# Nanobody variants against a glucose PTS EIIA domain

The target is the PTS EIIA type-1 domain of the PTS system glucose-specific EIIBCA component from Corynebacterium glutamicum.

Target sequence: DPIFAAGKLGPGIAIEPTGNTVVAPADATVILVQKSGHAVALRLESGVELLIHIGLDTVQLGGEGFKVHVERKQQVKAGDPLITFDPEFIRSKNLPLITPVVVSN

Starting nanobody, numbered sequentially like the target: EVQLLESGGGEVQPGGSLRLSCAASGFSISGYLASWYRQAPGKQREWVSTIAPLGRINYAESVKGRFTISRDNAKNTLYLQMSSLRAEDTAVYYCAASNNDGPSGVVYRLSEYDYWGQGTLVTVKP

This is the structural model for those sequences.
Amino acid sequence: DPIFAAGKLGPGIAIEPTGNTVVAPADATVILVQKSGHAVALRLESGVELLIHIGLDTVQLGGEGFKVHVERKQQVKAGDPLITFDPEFIRSKNLPLITPVVVSN
Amino acid sequence: EVQLLESGGGEVQPGGSLRLSCAASGFSISGYLASWYRQAPGKQREWVSTIAPLGRINYAESVKGRFTISRDNAKNTLYLQMSSLRAEDTAVYYCAASNNDGPSGVVYRLSEYDYWGQGTLVTVKP
Repeated sequence: DPIFAAGKLGPGIAIEPTGNTVVAPADATVILVQKSGHAVALRLESGVELLIHIGLDTVQLGGEGFKVHVERKQQVKAGDPLITFDPEFIRSKNLPLITPVVVSN
Repeated sequence: EVQLLESGGGEVQPGGSLRLSCAASGFSISGYLASWYRQAPGKQREWVSTIAPLGRINYAESVKGRFTISRDNAKNTLYLQMSSLRAEDTAVYYCAASNNDGPSGVVYRLSEYDYWGQGTLVTVKP
């Protein structure tokens, strides 16, 4: 669902998730998976680099509530799952789920 | 092969300016928590500044208002613009990157950084 509040974290958008799985928006190479599983960065075929960061301050969860499906250097196609997260768990920790999708180059 | 390489150090008069660079290779610096640390002779490594992956920036109180951290994603390079330099800023400056973007981006243990540069010396003359 593309209808969300405008992002406040630089060039990009912020999405309030309605599901529990972040998928690749286009064919891409995975260039980063954060250790705690809460963020992933992609390089799209256009050369654009995106950072998708699930929630705010979710690094505090130490990986709890996240399941990562990909690794650095992996090729993915549009729609491939990247990270599955538990929205109820994350909200139970009083952390926002608003998800920045930021052009990082 | 992952590498961070600092440059831009040198001698400068008090009140002067320097711009340090930290070129990253083998990974994208923009997706990492990236920091500058410094170490004066005989002292422990001291945190200077951090830029988080989402762009939140923090500075040590001793440098606030004088130093500016930034990164140029097209060049995969972290910068530290230093101005109003003082004798106490003399140190070897290191860049470091962590695959962990903590809430504040400040004062993680040195062991939390995955990559460190070799350092570049800044000397502020008396």

All structures and binding outcomes here are computed predictions, not measurements.

## Gly31→Phe/Asn99→Ser

Problem: In predicted binding, is Gly31→Phe/Asn99→Ser an improvement or a regression over the starting design?

Solution: A regression. The binder gains an aromatic ring in CDR1 and a shorter polar side chain in CDR3. Neither design can be placed reliably on the target, so contacts offer no explanation.

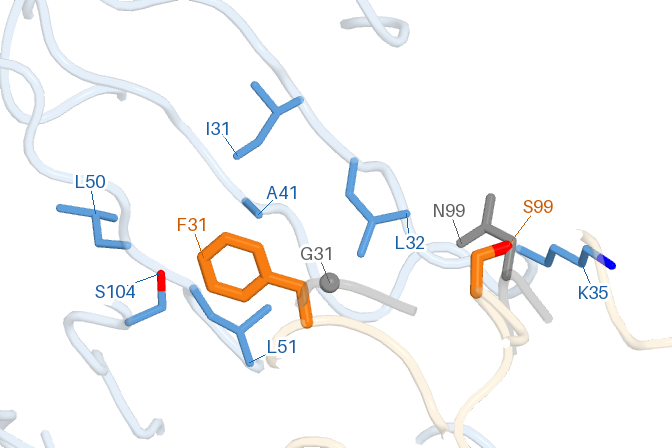
Gly31→Phe/Asn99→Ser, with old side chains in gray, new ones in orange, and target residues including Ile31, Lys35 and Leu51 in blue. These views use one predicted model apiece and draw its polar contacts as dashes; the description keeps to bonds found in a majority of the models.

## Asn99→Ser

Problem: Does Asn99→Ser alone strengthen the binder's modelled hold on the target?

Solution: No, predicted binding gets weaker. Without a dependable pose, the cost of trading this CDR3 amide for a hydroxyl remains unexplained.

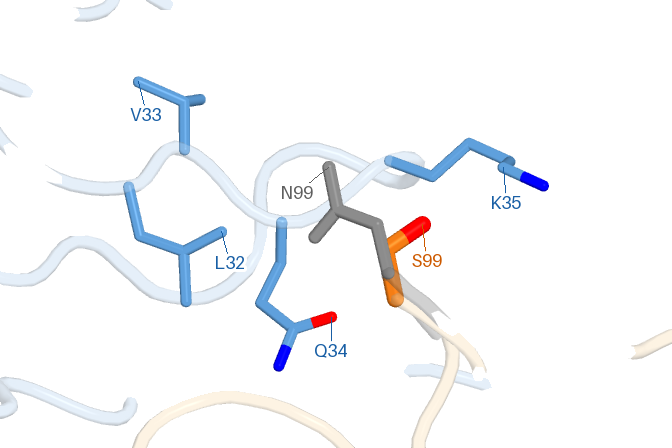
Asn99→Ser beside target Leu32, Val33, Gln34 and Lys35.

## Leu54→Thr

Problem: How is the binding outcome of Leu54→Thr best characterised?

Solution: Impaired predicted binding, so the start remains the running best. Threonine offers less hydrophobic surface in CDR2, but there is no settled pose to show whether that is the cause.

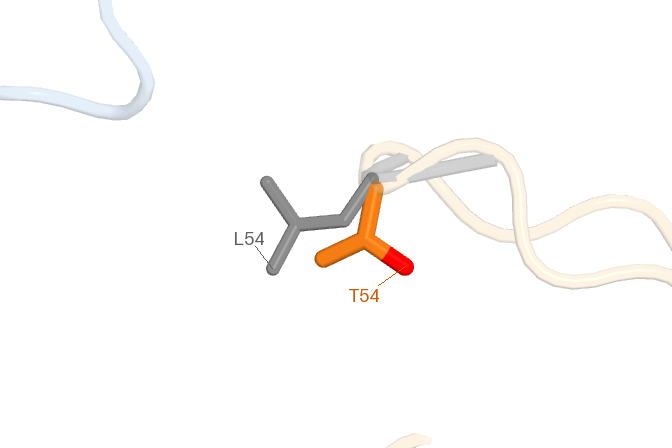
Leu54→Thr, with the old binder laid onto the new pose and no target residue near enough to draw.

## Gly31→Phe/Ser104→Pro

Problem: Is Gly31→Phe/Ser104→Pro an improvement or a regression over the running best?

Solution: A predicted improvement, and both substitutions carry forward. The binder now takes a credible pose. Its Phe31 nestles among target Ile31, Leu32, Ala41, Glu49, Leu50, Leu51 and Ser104, and hydrogen-bonds through its backbone to target Gln34. In CDR3, Pro104 rests against target Asp57.

The ring plausibly suits this largely hydrophobic patch, while proline may stiffen its loop. Neither can take sole credit, and Phe31 does not help enough when paired with Ser99 on the starting design.

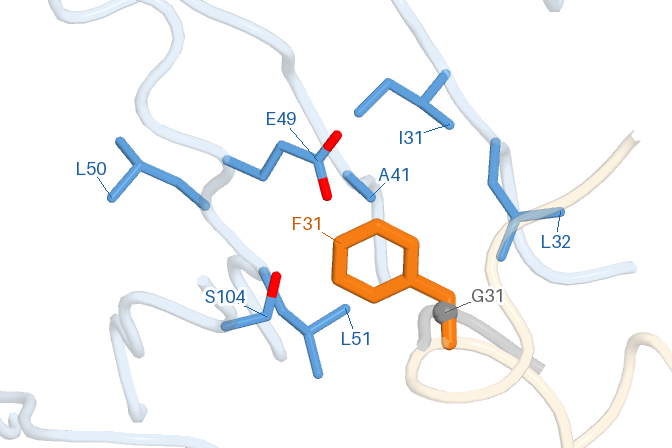
Gly31→Phe among target residues including Ile31, Leu32, Ala41, Leu50 and Leu51.

## Arg56→Thr/Asn100→Glu

Problem: Does Arg56→Thr/Asn100→Glu strengthen the binder's predicted grip?

Solution: No, modelled binding stays roughly level, and the pair is not kept. In CDR2, threonine gives up the salt bridge from Arg56 to target Asp57. In CDR3, where Asn100 only grazes the target, Glu100 hydrogen-bonds to target Ser36 and the backbone of Lys35 and Ser36, and leans on Val59. The gain and loss may cancel.

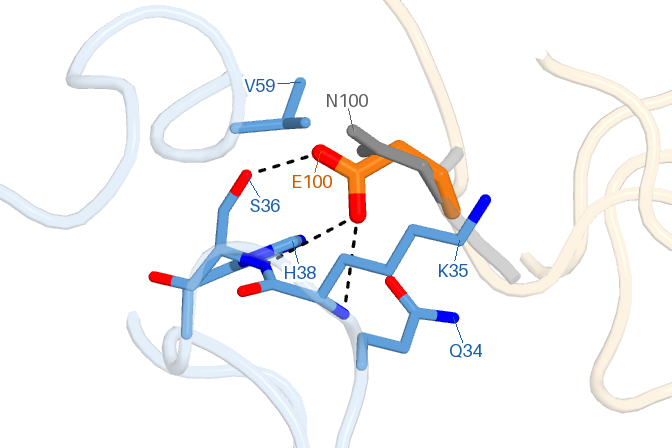
Asn100→Glu with target Gln34, Lys35, Ser36, His38 and Val59.

## Arg56→Ile

Problem: What is the binding outcome of Arg56→Ile?

Solution: Essentially unchanged predicted binding, so Arg56 stays. Isoleucine loses the salt bridge to target Asp57 and merely brushes target Ala6. The bridge seems dispensable, though new packing elsewhere, such as binder Ile57 against target Lys8, may compensate.

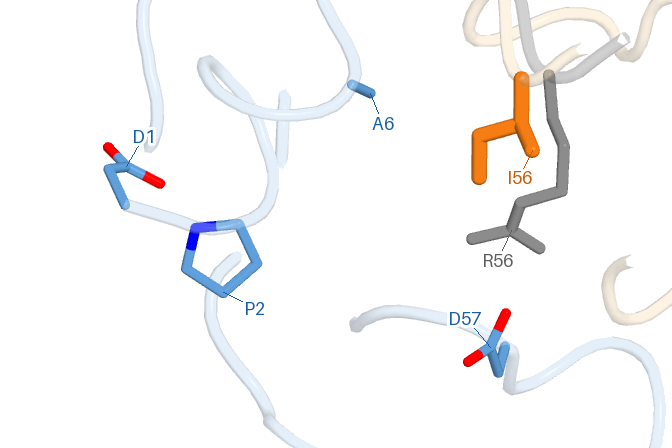
Arg56→Ile with target Asp1, Pro2, Ala6 and Asp57.

## Leu54→Ile

Problem: In terms of binding, is Leu54→Ile an improvement or a regression?

Solution: Neither; it is predicted to perform on par, and Leu54 stays. Leucine sits against target Leu9, His53 and Pro100. Isoleucine keeps the first two and adds a main-chain hydrogen bond with target Gly10, while binder Phe31 loses its contacts with target Gln34 and Leu51. A hydrophobic side chain of the same size appears tolerable.

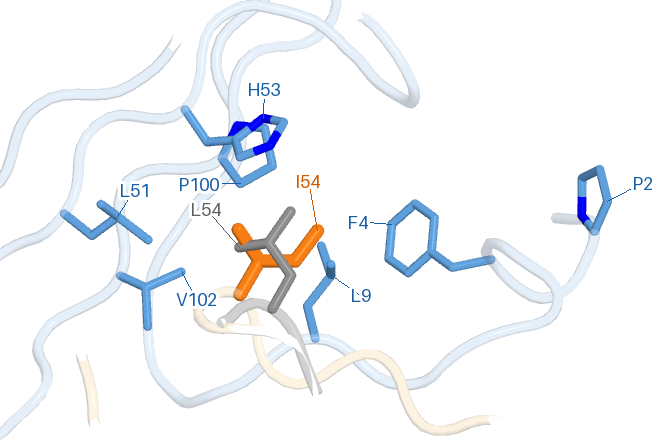
Leu54→Ile with target residues including Leu9, His53 and Pro100.

## Leu54→His/Gly102→Leu

Problem: Does Leu54→His/Gly102→Leu tighten the binder's modelled hold?

Solution: No, predicted binding gets far weaker, and the pair is dropped. No reliable pose remains. Histidine puts a polar ring where Leu54 meets target Leu9, His53 and Pro100, and leucine adds bulk where CDR3's Gly102 skims target Val59. Either could be responsible.

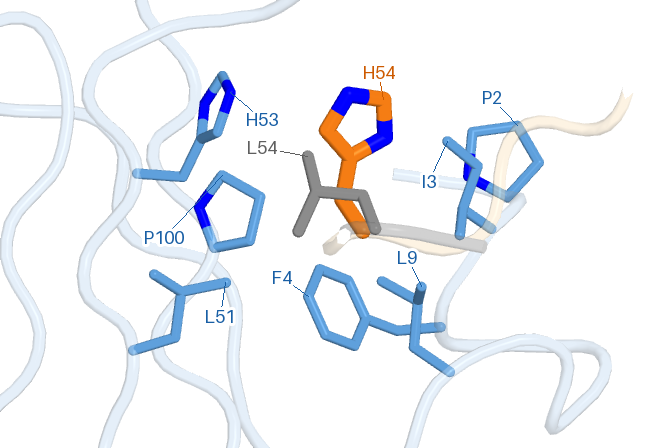
Leu54→His with target residues including Phe4, Leu9, His53 and Pro100.

## Ser28→Thr

Problem: How is the outcome of Ser28→Thr best described?

Solution: Improved predicted binding, making this the running best. In CDR1, Ser28 hardly reaches target Glu49, whereas Thr28 hydrogen-bonds to it. The added methyl may help orient the hydroxyl toward the acid. The gain comes despite binder Asp101 losing its packing against target Val59.

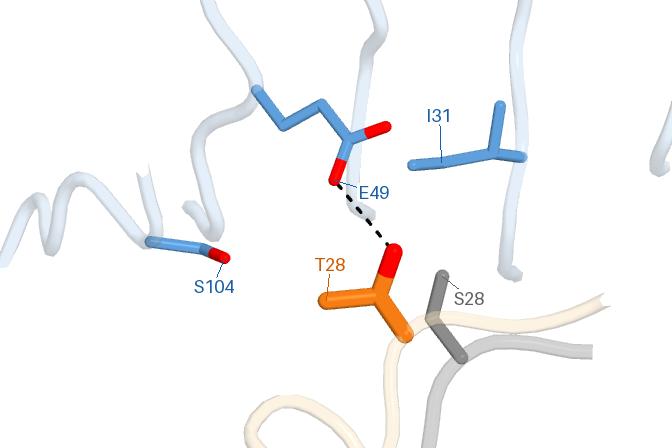
Ser28→Thr with target Ile31, Glu49 and Ser104.

## Thr28→Ile/Gly102→Val

Problem: Is Thr28→Ile/Gly102→Val an improvement or a regression over the running best?

Solution: Neither; computed binding is comparable, and the pair is not kept. Ile28 exchanges the hydrogen bond to target Glu49 for packing against target Glu49 and Ser104, which may be a fair trade. Val102, like glycine, only grazes target Val59, while neighbouring CDR3 residues gain some hydrogen bonds and lose others.

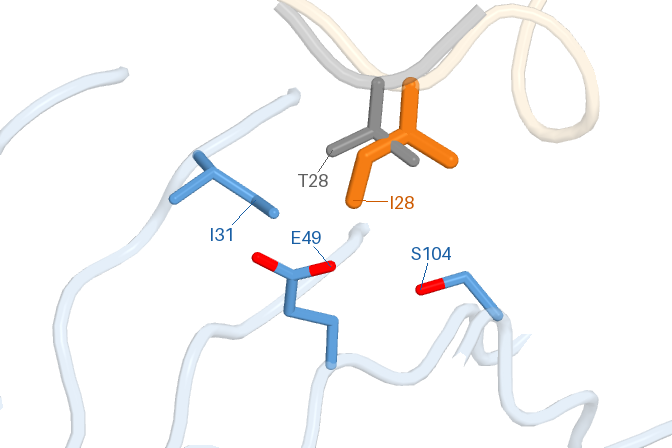
Thr28→Ile with target Ile31, Glu49 and Ser104.

## Asn99→Ser/Glu112→Asp

Problem: Does Asn99→Ser/Glu112→Asp strengthen predicted binding?

Solution: No, it weakens in the model, and the running best stands. Ser99 keeps the main-chain hydrogen bond with target Lys35, but loses asparagine's packing against target Leu32 and Lys35 and its bond to the Val33 backbone. Also in CDR3, the shorter Asp112 loses glutamate's faint contact with that lysine.

Binder Asp114 loses its salt bridge to the same lysine, and binder Asp101 its hydrogen bonds to target His38 and His53, suggesting a broadly loosened loop.

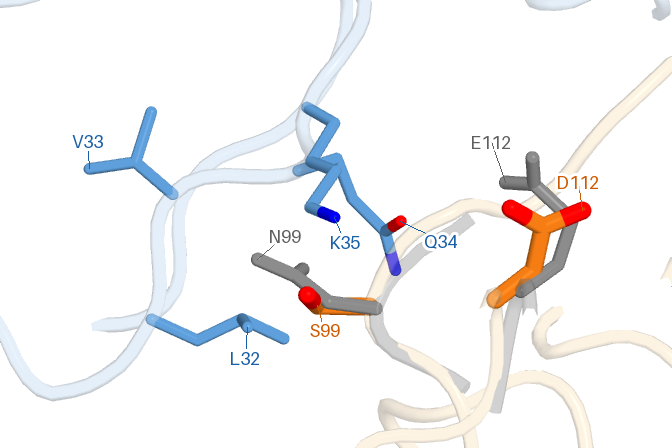
Asn99→Ser/Glu112→Asp with target Leu32, Val33, Gln34 and Lys35.

## Ser98→Leu/Asn99→Ser

Problem: What binding outcome follows from Ser98→Leu/Asn99→Ser?

Solution: Improved predicted binding, and both substitutions carry forward. In CDR3, Ser98 has no lasting contact, but Leu98 lies against target Lys35, presumably along its hydrocarbon stem. Ser99 again keeps only the main-chain bond, while binder Asn100 gains a hydrogen bond to target Ser36. Since the earlier Ser99 variants all fare worse, leucine is a plausible contributor, but it is not tested alone.

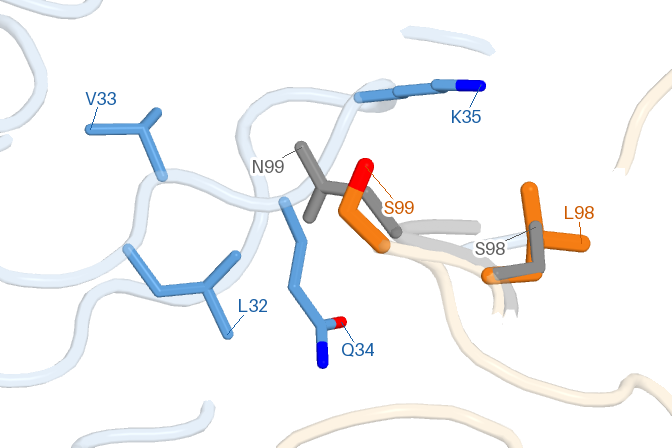
Ser98→Leu/Asn99→Ser with target Leu32, Val33, Gln34 and Lys35.

## Pro53→Leu/Leu98→Gln

Problem: Is Pro53→Leu/Leu98→Gln an improvement or a regression?

Solution: A large predicted regression, so the pair is dropped. The pose becomes uncertain. Pro53 lightly touches target Gln34 and Leu51 and may shape CDR2, while glutamine puts a polar group where Leu98 meets target Lys35. The two effects cannot be separated.

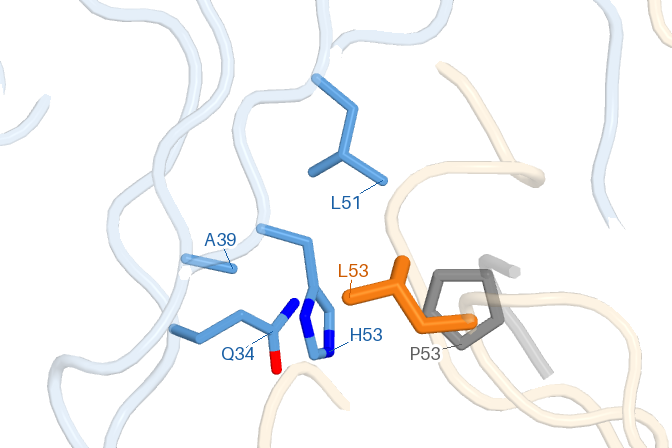
Pro53→Leu with target Gln34, Ala39, Leu51 and His53.

## Thr28→Tyr/Asp101→Glu

Problem: Does Thr28→Tyr/Asp101→Glu give a stronger modelled hold?

Solution: No, predicted binding is much weaker, and neither is kept. The binder has no convincing placement. In the running best, Thr28 hydrogen-bonds to target Glu49, and Asp101 bonds to target His53 and rests on Val59. Larger side chains may overshoot at either site.

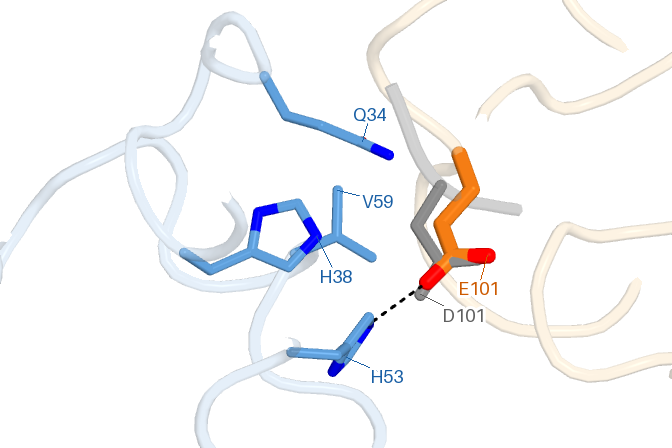
Asp101→Glu with target Gln34, His38, His53 and Val59.

## Asn58→Tyr

Problem: How is the binding outcome of Asn58→Tyr characterised?

Solution: About unchanged in the prediction, so Asn58 stays. Neither side chain at this CDR2 position engages the target consistently. Elsewhere, new CDR3 hydrogen bonds to target Gln34 and His38 may offset losses that include binder Arg56's salt bridge.

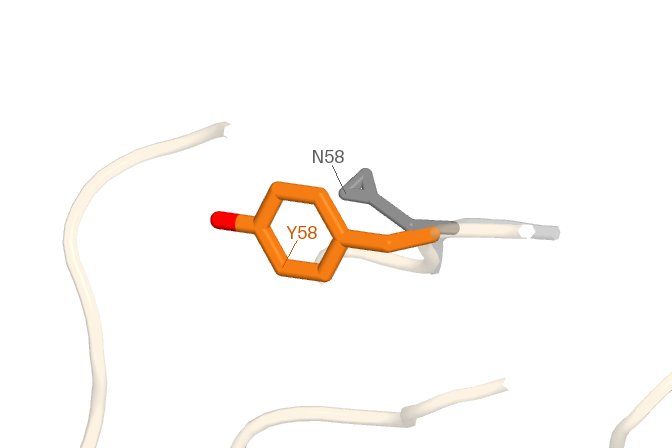
Asn58→Tyr, with no target residue near enough to draw.

## Gly102→Ala

Problem: Is Gly102→Ala an improvement or a regression over the running best?

Solution: A predicted improvement, and it carries forward. Gly102 now has no stable contact, and alanine only brushes target Val59, while binder Asn100 gains packing against target Lys35. These modest changes explain little. A methyl may restrain CDR3 without the bulk of valine or leucine, though those appear only alongside other substitutions.

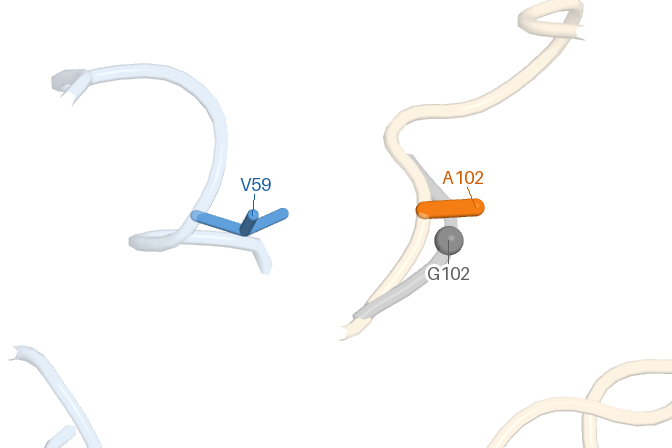
Gly102→Ala beside target Val59.

## Leu54→Phe

Problem: Does Leu54→Phe strengthen the binder's predicted grip?

Solution: No, modelled binding gets far weaker, and Leu54 stays. Leucine here contacts target His53 and Pro100, and phenylalanine also reaches Leu51 and Val102. However, binder Asp101 loses its hydrogen bond to target His53, and binder Asn100 its packing against target Lys35. The ring may crowd the site and disturb CDR3, so broader contact need not mean a better fit.

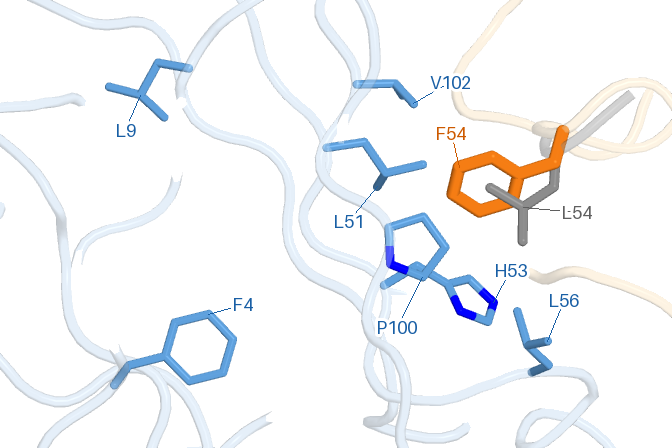
Leu54→Phe with target residues including Leu51, His53, Pro100 and Val102.

## Ile57→Thr

Problem: What is the binding outcome of Ile57→Thr?

Solution: Roughly unchanged predicted binding, so Ile57 stays. Neither residue at this CDR2 position holds a contact, and renewed packing of binder Pro104 against target Asp57 brings no clear benefit.

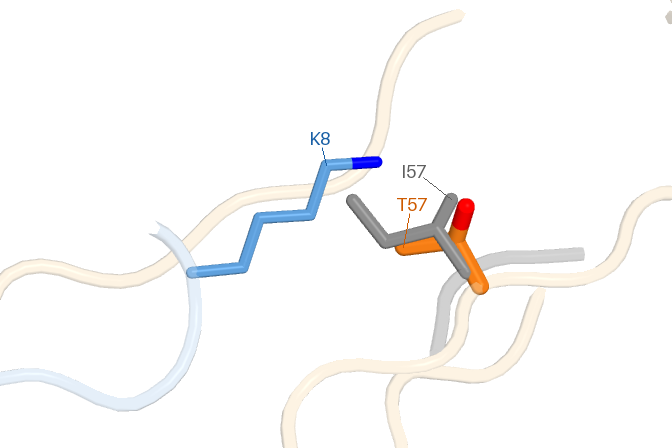
Ile57→Thr beside target Lys8.

## What the predictions favor

The overall best design carries Ser28→Thr/Gly31→Phe/Ser98→Leu/Asn99→Ser/Gly102→Ala/Ser104→Pro. It ranks far above the start in predicted binding, and its interface is modelled with moderate confidence.

Its sequence: EVQLLESGGGEVQPGGSLRLSCAASGFTISFYLASWYRQAPGKQREWVSTIAPLGRINYAESVKGRFTISRDNAKNTLYLQMSSLRAEDTAVYYCAALSNDAPPGVVYRLSEYDYWGQGTLVTVKP

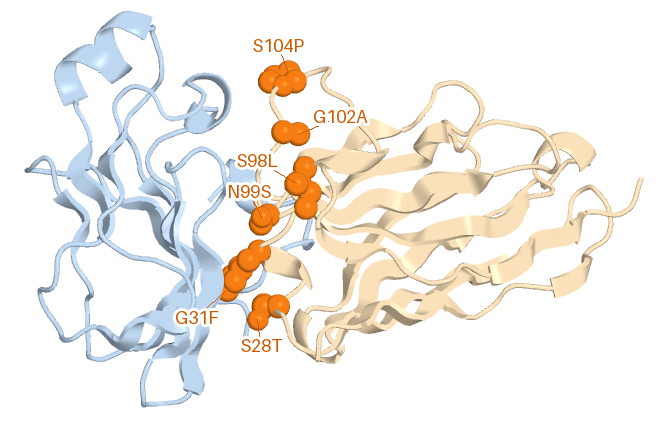
The whole final complex, with the target pale blue, the binder pale orange and side chains that differ from the start as orange spheres.

In CDR1, the predictions favor an aromatic Phe31 on the hydrophobic patch around target Ile31, Ala41, Leu50 and Leu51, in a binder that also carries Pro104. They also favor Thr28 as a hydrogen-bond partner for target Glu49. In CDR2, position 54 suits a medium aliphatic side chain, leucine or isoleucine, against target His53, while positions 56 to 58 tolerate the substitutions tried.

In CDR3, the favored design surrounds target Lys35 with packing from Leu98 and Asn100, backbone hydrogen bonds from Ser99 and Glu112, and a salt bridge from Asp114. It keeps a short acidic Asp101 bonded to target His53, a small Ala102, and Pro103 against target Val59 and Gln60.

The predictions argue against threonine or phenylalanine at binder position 54, and against Ser99 without Leu98. They also strongly disfavor Leu54→His/Gly102→Leu, Pro53→Leu/Leu98→Gln and Thr28→Tyr/Asp101→Glu, although the harm within each pair cannot be assigned to one substitution.